Residue replacements in an antibody Fv against a HicA family toxin

The target was a type II toxin-antitoxin system HicA family toxin from a Planctomycetota bacterium.

Target sequence: MNRRDKLLQKMRNSPTGVRFTEVVSLLHHEGFVLFNRRGSHCTFHRADGRTLTIVRPHGSRNTCHPADIRKLLEALER

Starting Fv, numbered sequentially along each chain: VH: EVKLEESGGGLVQPGGSMKLSCVASRFNESNIEMNWVRQSPEKGLEWVAQIFDPPPIRATHYAESVKGRFTISRDDSKSSVYLQMNNLRAEDTGIYYCTGPEFANWGQGTLVTVSA VL: DIVMTQAAPSVPVTPGESVSISCRSSKSLLLSDGANILYWFLQRPGQSPQLLIYRASDRASGVPDRFSGSGSGTAFTLRISRVEAEDVGVYYCMQAYDPPYTFGAGTKLELK

The two are predicted to dock like this:
Amino acid sequence: MNRRDKLLQKMRNSPTGVRFTEVVSLLHHEGFVLFNRRGSHCTFHRADGRTLTIVRPHGSRNTCHPADIRKLLEALER
Amino acid sequence: EVKLEESGGGLVQPGGSMKLSCVASRFNESNIEMNWVRQSPEKGLEWVAQIFDPPPIRATHYAESVKGRFTISRDDSKSSVYLQMNNLRAEDTGIYYCTGPEFANWGQGTLVTVSA
Amino acid sequence: DIVMTQAAPSVPVTPGESVSISCRSSKSLLLSDGANILYWFLQRPGQSPQLLIYRASDRASGVPDRFSGSGSGTAFTLRISRVEAEDVGVYYCMQAYDPPYTFGAGTKLELK
């Protein structure tokens, strides 16, 4: 199973354990580029017009909120 | 818990150069954003530069007053962030702090004095 | 550039009292999900700044619950209930909505 599929499987099965850097890695593989940042809010765009905002964890946490992971998975589904 | 320690400040003449260092007590994912902020009696707190580089992203940003003269960089093997300052001016005088992500952690600061 | 205004340069307080410190921005700091990209810091005498509040209302780790932030858009308030002697220092607001990130001039909390 390649790295993309392993990350997607983790996101589906363990959304509370997904790190922000893993989100960035997957979005890059899926053709998203960082469009802008406002504080913890990172907005990504893809050439087909899709957009997605992911909120970075604050303090000692390094995992994203499960709701953002759900939004990411929905944005990847057609 | 993450400790930040700045060093490298001192006295320098206008037009001179200086390199500041910021060492983190432990390297982790929270180090994907680092800032330099300076403080002077005349201008108060002033954001100077930011590096944001969760791979594969590599982004740097600068205050307009330092663009072209200052360069922020990092060396992960040394858990360090740097600020290379060239063509220094009197108005660059101040205490320089490095900060972690979202300004949550601040070092003790290092004094830079630019004086003839 | 977004201008951050703290109208009061100082606020005198008696220990045990509650106090509010105001901050206004020249542009709305509100995002579509309801977050405001506004920070509060305390700088105690001889120390570096310490983060108190992020996103206008979220307390940073280790900050007592007597510190609270409120407001939205262009007007923000830091409230300190039951002020203690160690709360003395200068309070700054800052925006990270658009670069360059900018600070207010500070409000000094002084004991009467």

All structures and outcomes described here were predicted by computation, not measured.

Trial 1 combined VL D33→N and VL I37→L in CDR-L1, where the aspartate had hydrogen-bonded to target H41 and the isoleucine had rested against target R38. Predicted binding fell sharply, and the starting Fv remained the working design. The variant could not be placed reliably on the target, so its contacts were unknown. The loop may have been sensitive to charge, side-chain shape or both.

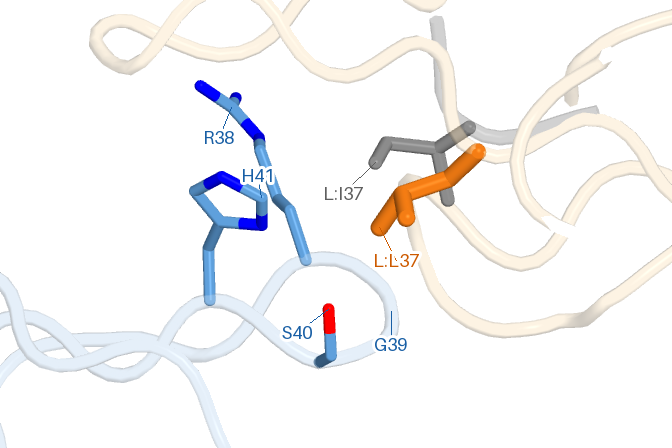
VL I37→L with the variant laid onto the earlier pose, showing the old side chain in gray, the new one in orange and target R38, G39, S40 and H41 in blue. Here and below, any dashes link polar atoms that lie close in one sampled model; the description keeps to bonds found in a majority of the models.

Trial 2 made VH S30→N at a CDR-H1 position with no consistent target contact. With this replacement, modelled binding stayed about level, and it was not kept. The asparagine only grazed target S60, R61 and N62, probably too lightly to matter.

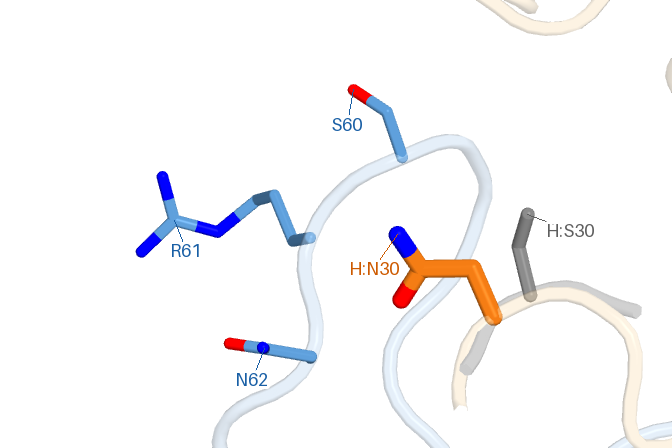
VH S30→N beside target S60, R61 and N62.

Trial 3 paired VL A35→S in CDR-L1 with VL A60→D in CDR-L2. The first alanine had brushed target H41, and the second had lacked a steady partner. The variant's predicted hold on the target was stronger, and it became the working design. VL S35 still only brushed target H41, whereas VL D60 formed a hydrogen bond to target H58. VH E102 also gained a bond to that histidine while losing one to the backbone of target S40, and VH F52 lost its packing against target R56. An imidazole can donate hydrogen bonds to carboxylates, so better engagement of target H58 was a plausible cause, although neither replacement was tested alone.

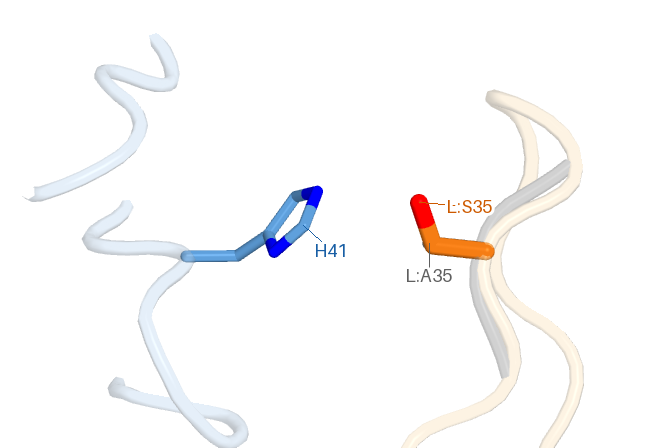
VL A35→S beside target H41.

Trial 4 introduced VL S32→P in CDR-L1, where the serine had made no lasting contact with the target. The likely effect on binding was negligible, and the serine was retained. The proline made no lasting contact either, and the loop apparently accommodated its more restricted backbone.

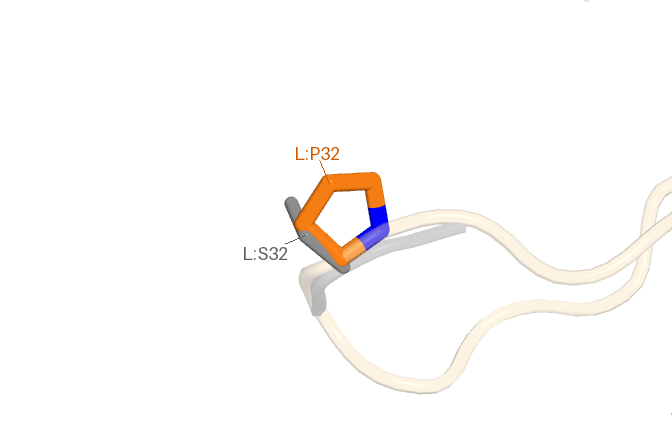
VL S32→P, with no target residue near enough to be drawn.

Trial 5 combined VL Y39→K in CDR-L1 with VL D60→Y. The tyrosine had lightly touched target G39 and S40, and the aspartate had bonded to target H58. Computationally, the variant bound far less favorably than the working design and was discarded. VL K39 only grazed target H58, and VL Y60 only grazed target G59. The histidine lost its hydrogen bonds from both VL position 60 and VH E102. That loss, along with a new positive charge facing an arginine-rich surface, could have explained the decline, but the share of each replacement was unresolved.

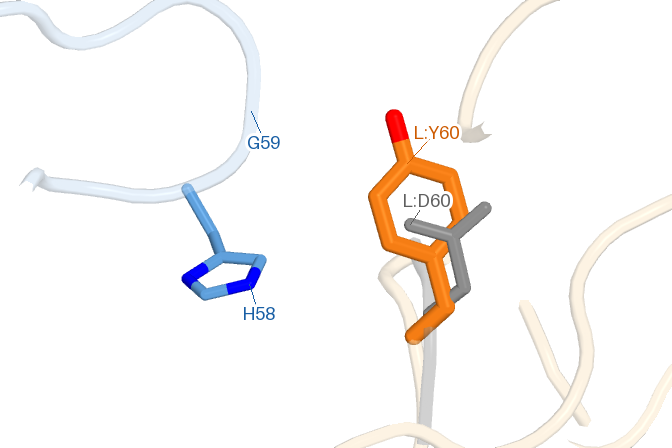
VL D60→Y beside target H58 and G59.

Trial 6 made VH F52→E in CDR-H2, where the ring had lain against target F20, L34 and R37. Predicted binding moved downward, so the phenylalanine stayed. The glutamate kept contact with target R37 and formed a salt bridge to it, but no longer packed against the two hydrophobic residues, and VH E102 lost its packing against target H58. The added ion pair evidently did not repay the lost nonpolar contact.

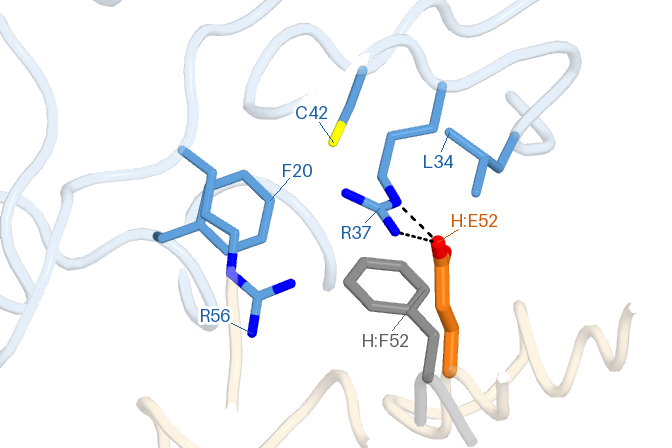
VH F52→E among target F20, L34, R37, C42 and R56.

Trial 7 tested VH P56→L, at a CDR-H2 proline that had rested on H28 of the target helix. With leucine there, modelled binding went down, and the replacement was dropped. The leucine rested on the same histidine, so the contacts did not explain the result. The proline may have helped to hold the loop in shape.

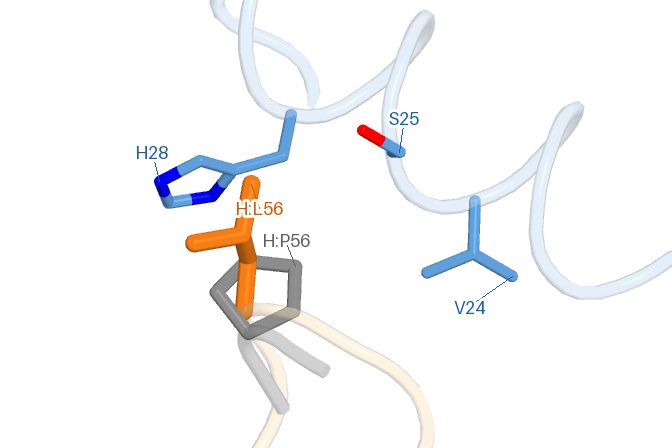
VH P56→L beside target V24, S25 and H28.

Trial 8 made VH E102→D in CDR-H3. The glutamate had packed against target S40 and H58 and hydrogen-bonded to the latter. This variant was predicted to hold the target more strongly and became the working design. The aspartate bonded to both residues and still packed against the histidine. Elsewhere, VH S30 gained a hydrogen bond to the backbone of target S60, while VL R55 lost its bond to target S40. Because the charge was unchanged, the benefit probably came from geometry, with the shorter side chain placing its carboxylate better between the two target loops.

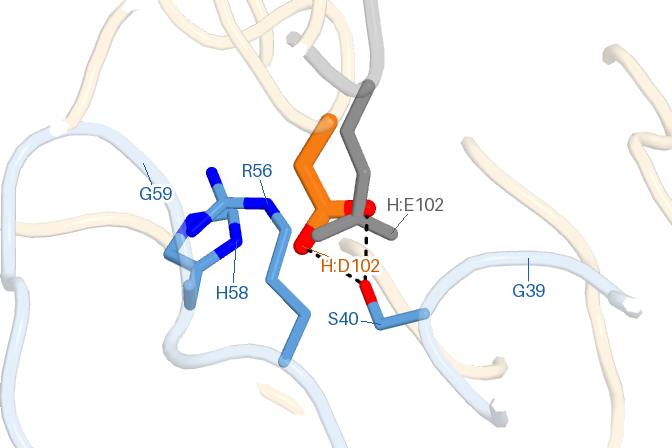
VH E102→D among target G39, S40, R56, H58 and G59.

Trial 9 introduced VH Q50→W in CDR-H2, where the glutamine had hydrogen-bonded to target R37. The expected effect was weaker binding, and the glutamine was retained. The tryptophan packed against the arginine without that bond. VH E29 and E33 gained some packing, but VH P54 and I57 lost contact with target F20 and L34, respectively, and VH S30 lost its bond to target S60. The bulky ring seemed both to remove a polar partner and to disturb the surrounding fit.

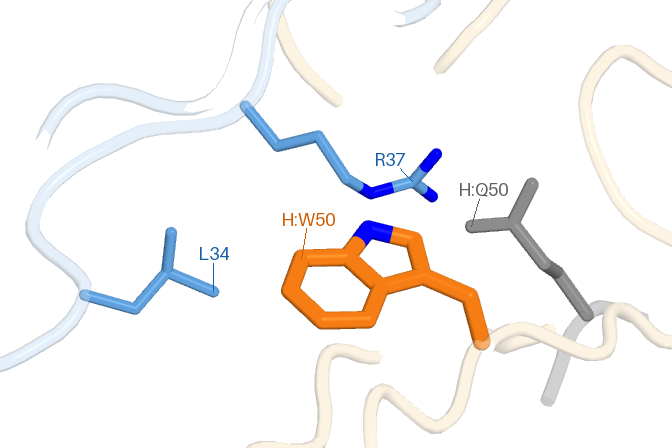
VH Q50→W beside target L34 and R37.

Trial 10 paired VH P101→S in CDR-H3 with VL A96→S in CDR-L3. The proline had lain against target R56 and G59, and the alanine had shared a backbone-to-backbone hydrogen bond with target G39. In the computation, the variant bound comparably to the working design and was not adopted. VH S101 hydrogen-bonded to target R56, perhaps offsetting the lost packing, and VL S96 preserved the main-chain bond. Target S40 exchanged its bond with VH D102 for one with VL R55.

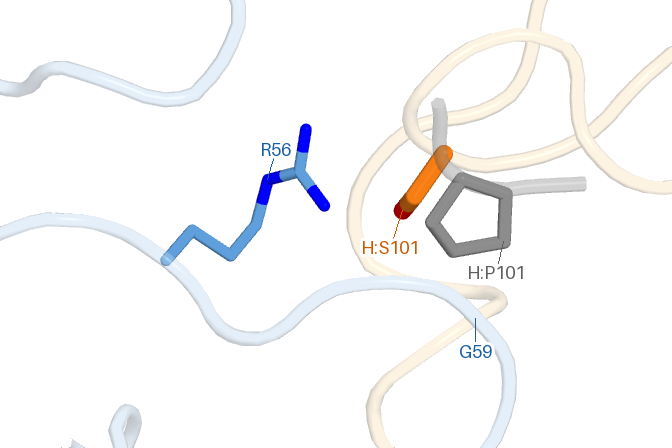
VH P101→S beside target R56 and G59.

Trial 11 combined VH P54→I in CDR-H2 with the framework replacement VL Y54→T. The proline had contacted target F20 and V24, and the tyrosine had supported target H58. Predicted binding dropped steeply, and neither replacement was kept. The isoleucine retained both helix contacts, but the threonine scarcely reached the histidine. In addition, VH F52 lost contact with target F20, VH I32 lost contact with target T21, and VH S30 lost its bond to target S60. Removal of an aromatic neighbor for the histidine, crowding at the helix or both could have been responsible.

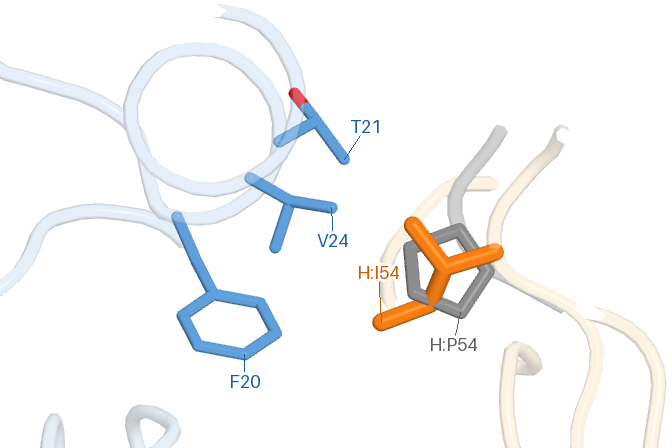
VH P54→I beside target F20, T21 and V24.

Trial 12 made VL D60→N and VL Y97→W. The aspartate had bonded to target H58, while the CDR-L3 tyrosine had packed against target R38 and hydrogen-bonded to it through the main chain. With both replacements, modelled binding held roughly steady, and the working design was left as it was. The new residues reproduced all of these contacts. This suggested that a neutral hydrogen-bonding group could serve at VL position 60 and another aromatic ring at VL position 97, although opposing effects could not be excluded.

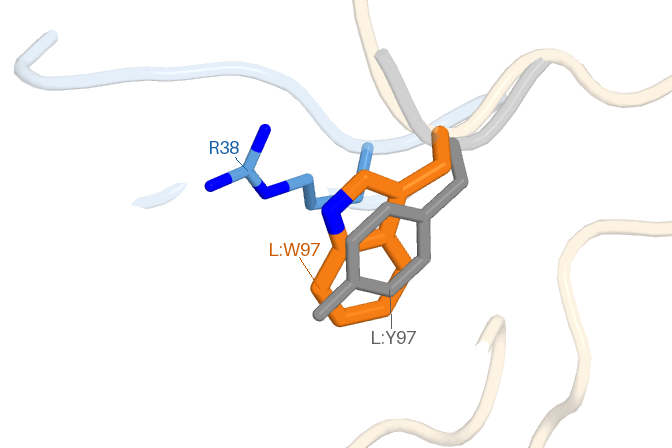
VL Y97→W beside target R38.

Trial 13 repeated VH S30→N, now in a design where the serine touched target S60 and bonded to its backbone. The variant's predicted hold was essentially unchanged, and the serine stayed. The asparagine kept the bond and packed against target N62 instead, while VH P101 lost contact with target R56. Either small polar residue appeared adequate here.

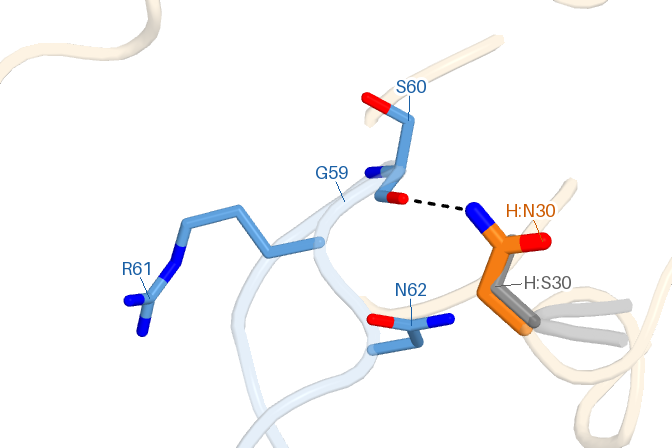
VH S30→N beside target G59, S60, R61 and N62.

Trial 14 paired VH P55→V in CDR-H2 with VL Y97→Q. The proline had only skimmed target V24 and S25, whereas the tyrosine had held target R38 through packing and a main-chain bond. Binding was expected to weaken, and the pair was rejected. The valine skimmed the same residues, the glutamine touched the arginine without the bond, and VH P101 lost contact with target R56. An aromatic ring may have seated the arginine better than a flexible amide did, but an effect of removing the proline remained possible.

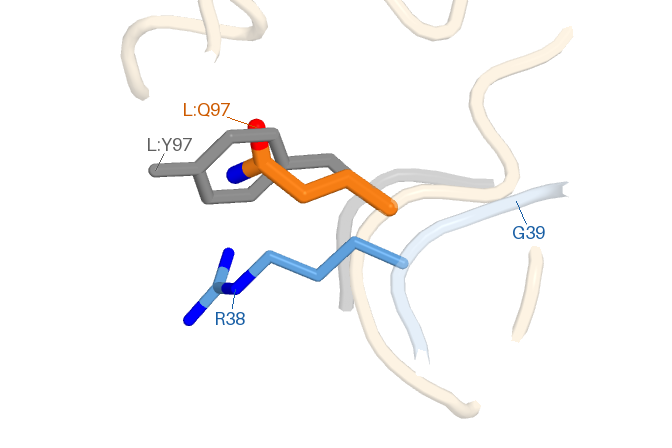
VL Y97→Q beside target R38 and G39.

Trial 15 tested VH P101→S alone, at the proline that had lain against target R56 and G59. Computed binding was comparable to that of the working design, which was retained. The serine again bonded to target R56, and VH S30 lost its bond to target S60. Trading packing for a hydrogen bond seemed roughly even, which implied that VL A96→S had also mattered little in trial 10.

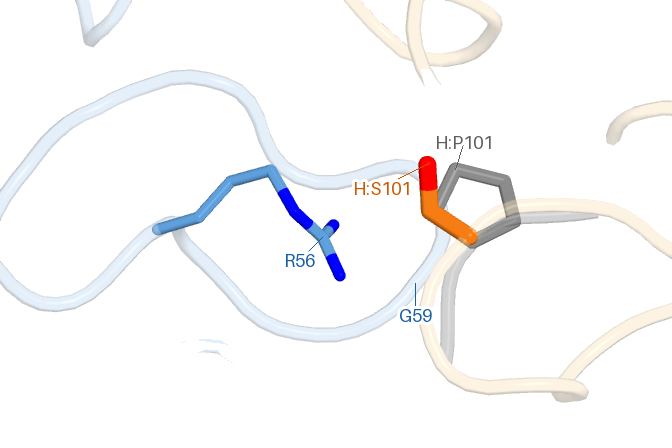
VH P101→S as a single replacement, beside target R56 and G59.

Trial 16 combined VH F52→I with VL L31→F in CDR-L1. The original phenylalanine had spanned target F20, L34 and R37, and the leucine had contacted target R38 and H41. Predicted binding declined markedly, and the variant was set aside. VL F31 kept both contacts and added target T53, and VL S35 gained a bond to target H41. However, VH I52 reached only target R37, VH P54 lost contact with target F20, and target S40 switched its bond from VH D102 to VL R55. The resemblance to trial 6 pointed to poorer coverage of the hydrophobic patch, although the larger VL side chain could also have contributed.

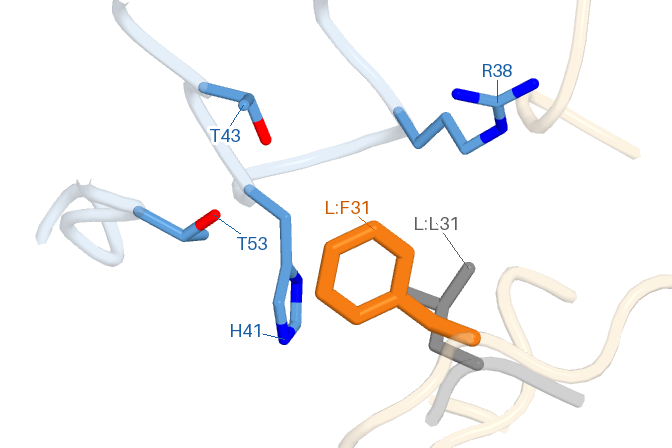
VL L31→F among target R38, H41, T43 and T53.

Trial 17 made VH P55→T, at the proline that had skimmed target V24 and S25. With threonine in place, modelled binding stayed about the same, and the replacement was not carried forward. The threonine only brushed target V24. This tolerance of a residue shaped like valine hinted that VL Y97→Q had been the costlier replacement in trial 14.

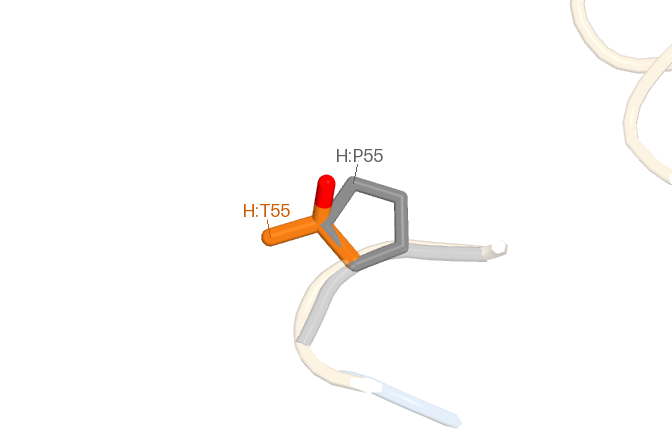
VH P55→T, with no target residue near enough to be drawn.

Trial 18 introduced VH E33→V in CDR-H1, where the glutamate had formed a salt bridge with target R37. The variant's predicted hold was far weaker, and the glutamate was kept. The Fv adopted a different pose, with the valine against target L34. The salt bridge had probably helped to set the orientation of the whole binder, a role that a short nonpolar side chain could not fill.

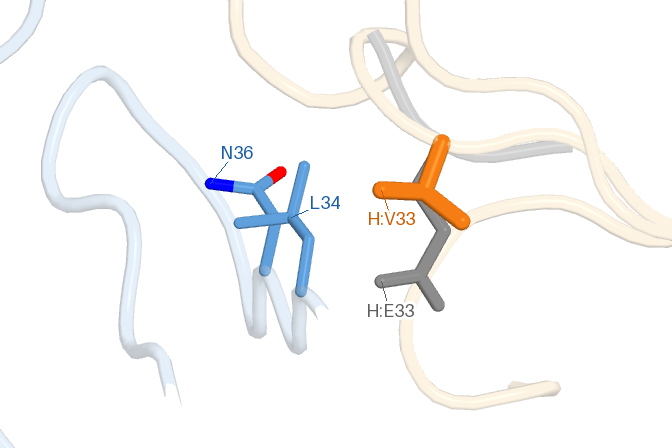
VH E33→V with the earlier binder laid onto the new pose, beside target L34 and N36.

The best design overall was the one from trial 8, carrying VL A35→S, VL A60→D and VH E102→D. It was predicted to bind far better than the starting Fv, and its interface was modelled with confidence.

Final sequence: VH: EVKLEESGGGLVQPGGSMKLSCVASRFNESNIEMNWVRQSPEKGLEWVAQIFDPPPIRATHYAESVKGRFTISRDDSKSSVYLQMNNLRAEDTGIYYCTGPDFANWGQGTLVTVSA VL: DIVMTQAAPSVPVTPGESVSISCRSSKSLLLSDGSNILYWFLQRPGQSPQLLIYRASDRDSGVPDRFSGSGSGTAFTLRISRVEAEDVGVYYCMQAYDPPYTFGAGTKLELK

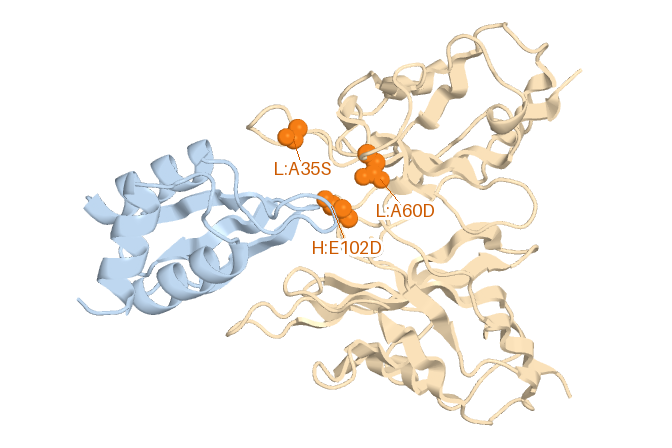
The final complex, with the target in pale blue, the binder in pale orange and the side chains that differ from the start as orange spheres.

Taken together, the predictions favored a binder that met the target's arginines with acidic or polar groups. VH E33 and Q50 engaged target R37, while VH E29 and VL D98, neither of which was varied, paired with target R19 and R38. Around target S40 and H58, the preferred arrangement was a short carboxylate at VH 102, an aspartate or asparagine at VL 60 and the ring of VL Y54. The hydrophobic patch of target F20, V24 and L34 was best covered by an aromatic VH F52 alongside VH P54 and I57, with VH P56 against target H28. Near target R38 and H41, the predictions favored an aromatic residue at VL 97 and retention of VL L31, D33 and I37, though that evidence came from paired replacements.

The predictions disfavored removing the charge at VH 33, placing a bulky ring at VH 50, exchanging the proline at VH 56 for leucine, or giving up the ring at VH 52, even for a salt bridge. Small polar residues at VH 30, 55 and 101, and proline at VL 32, were tolerated but brought no predicted gain.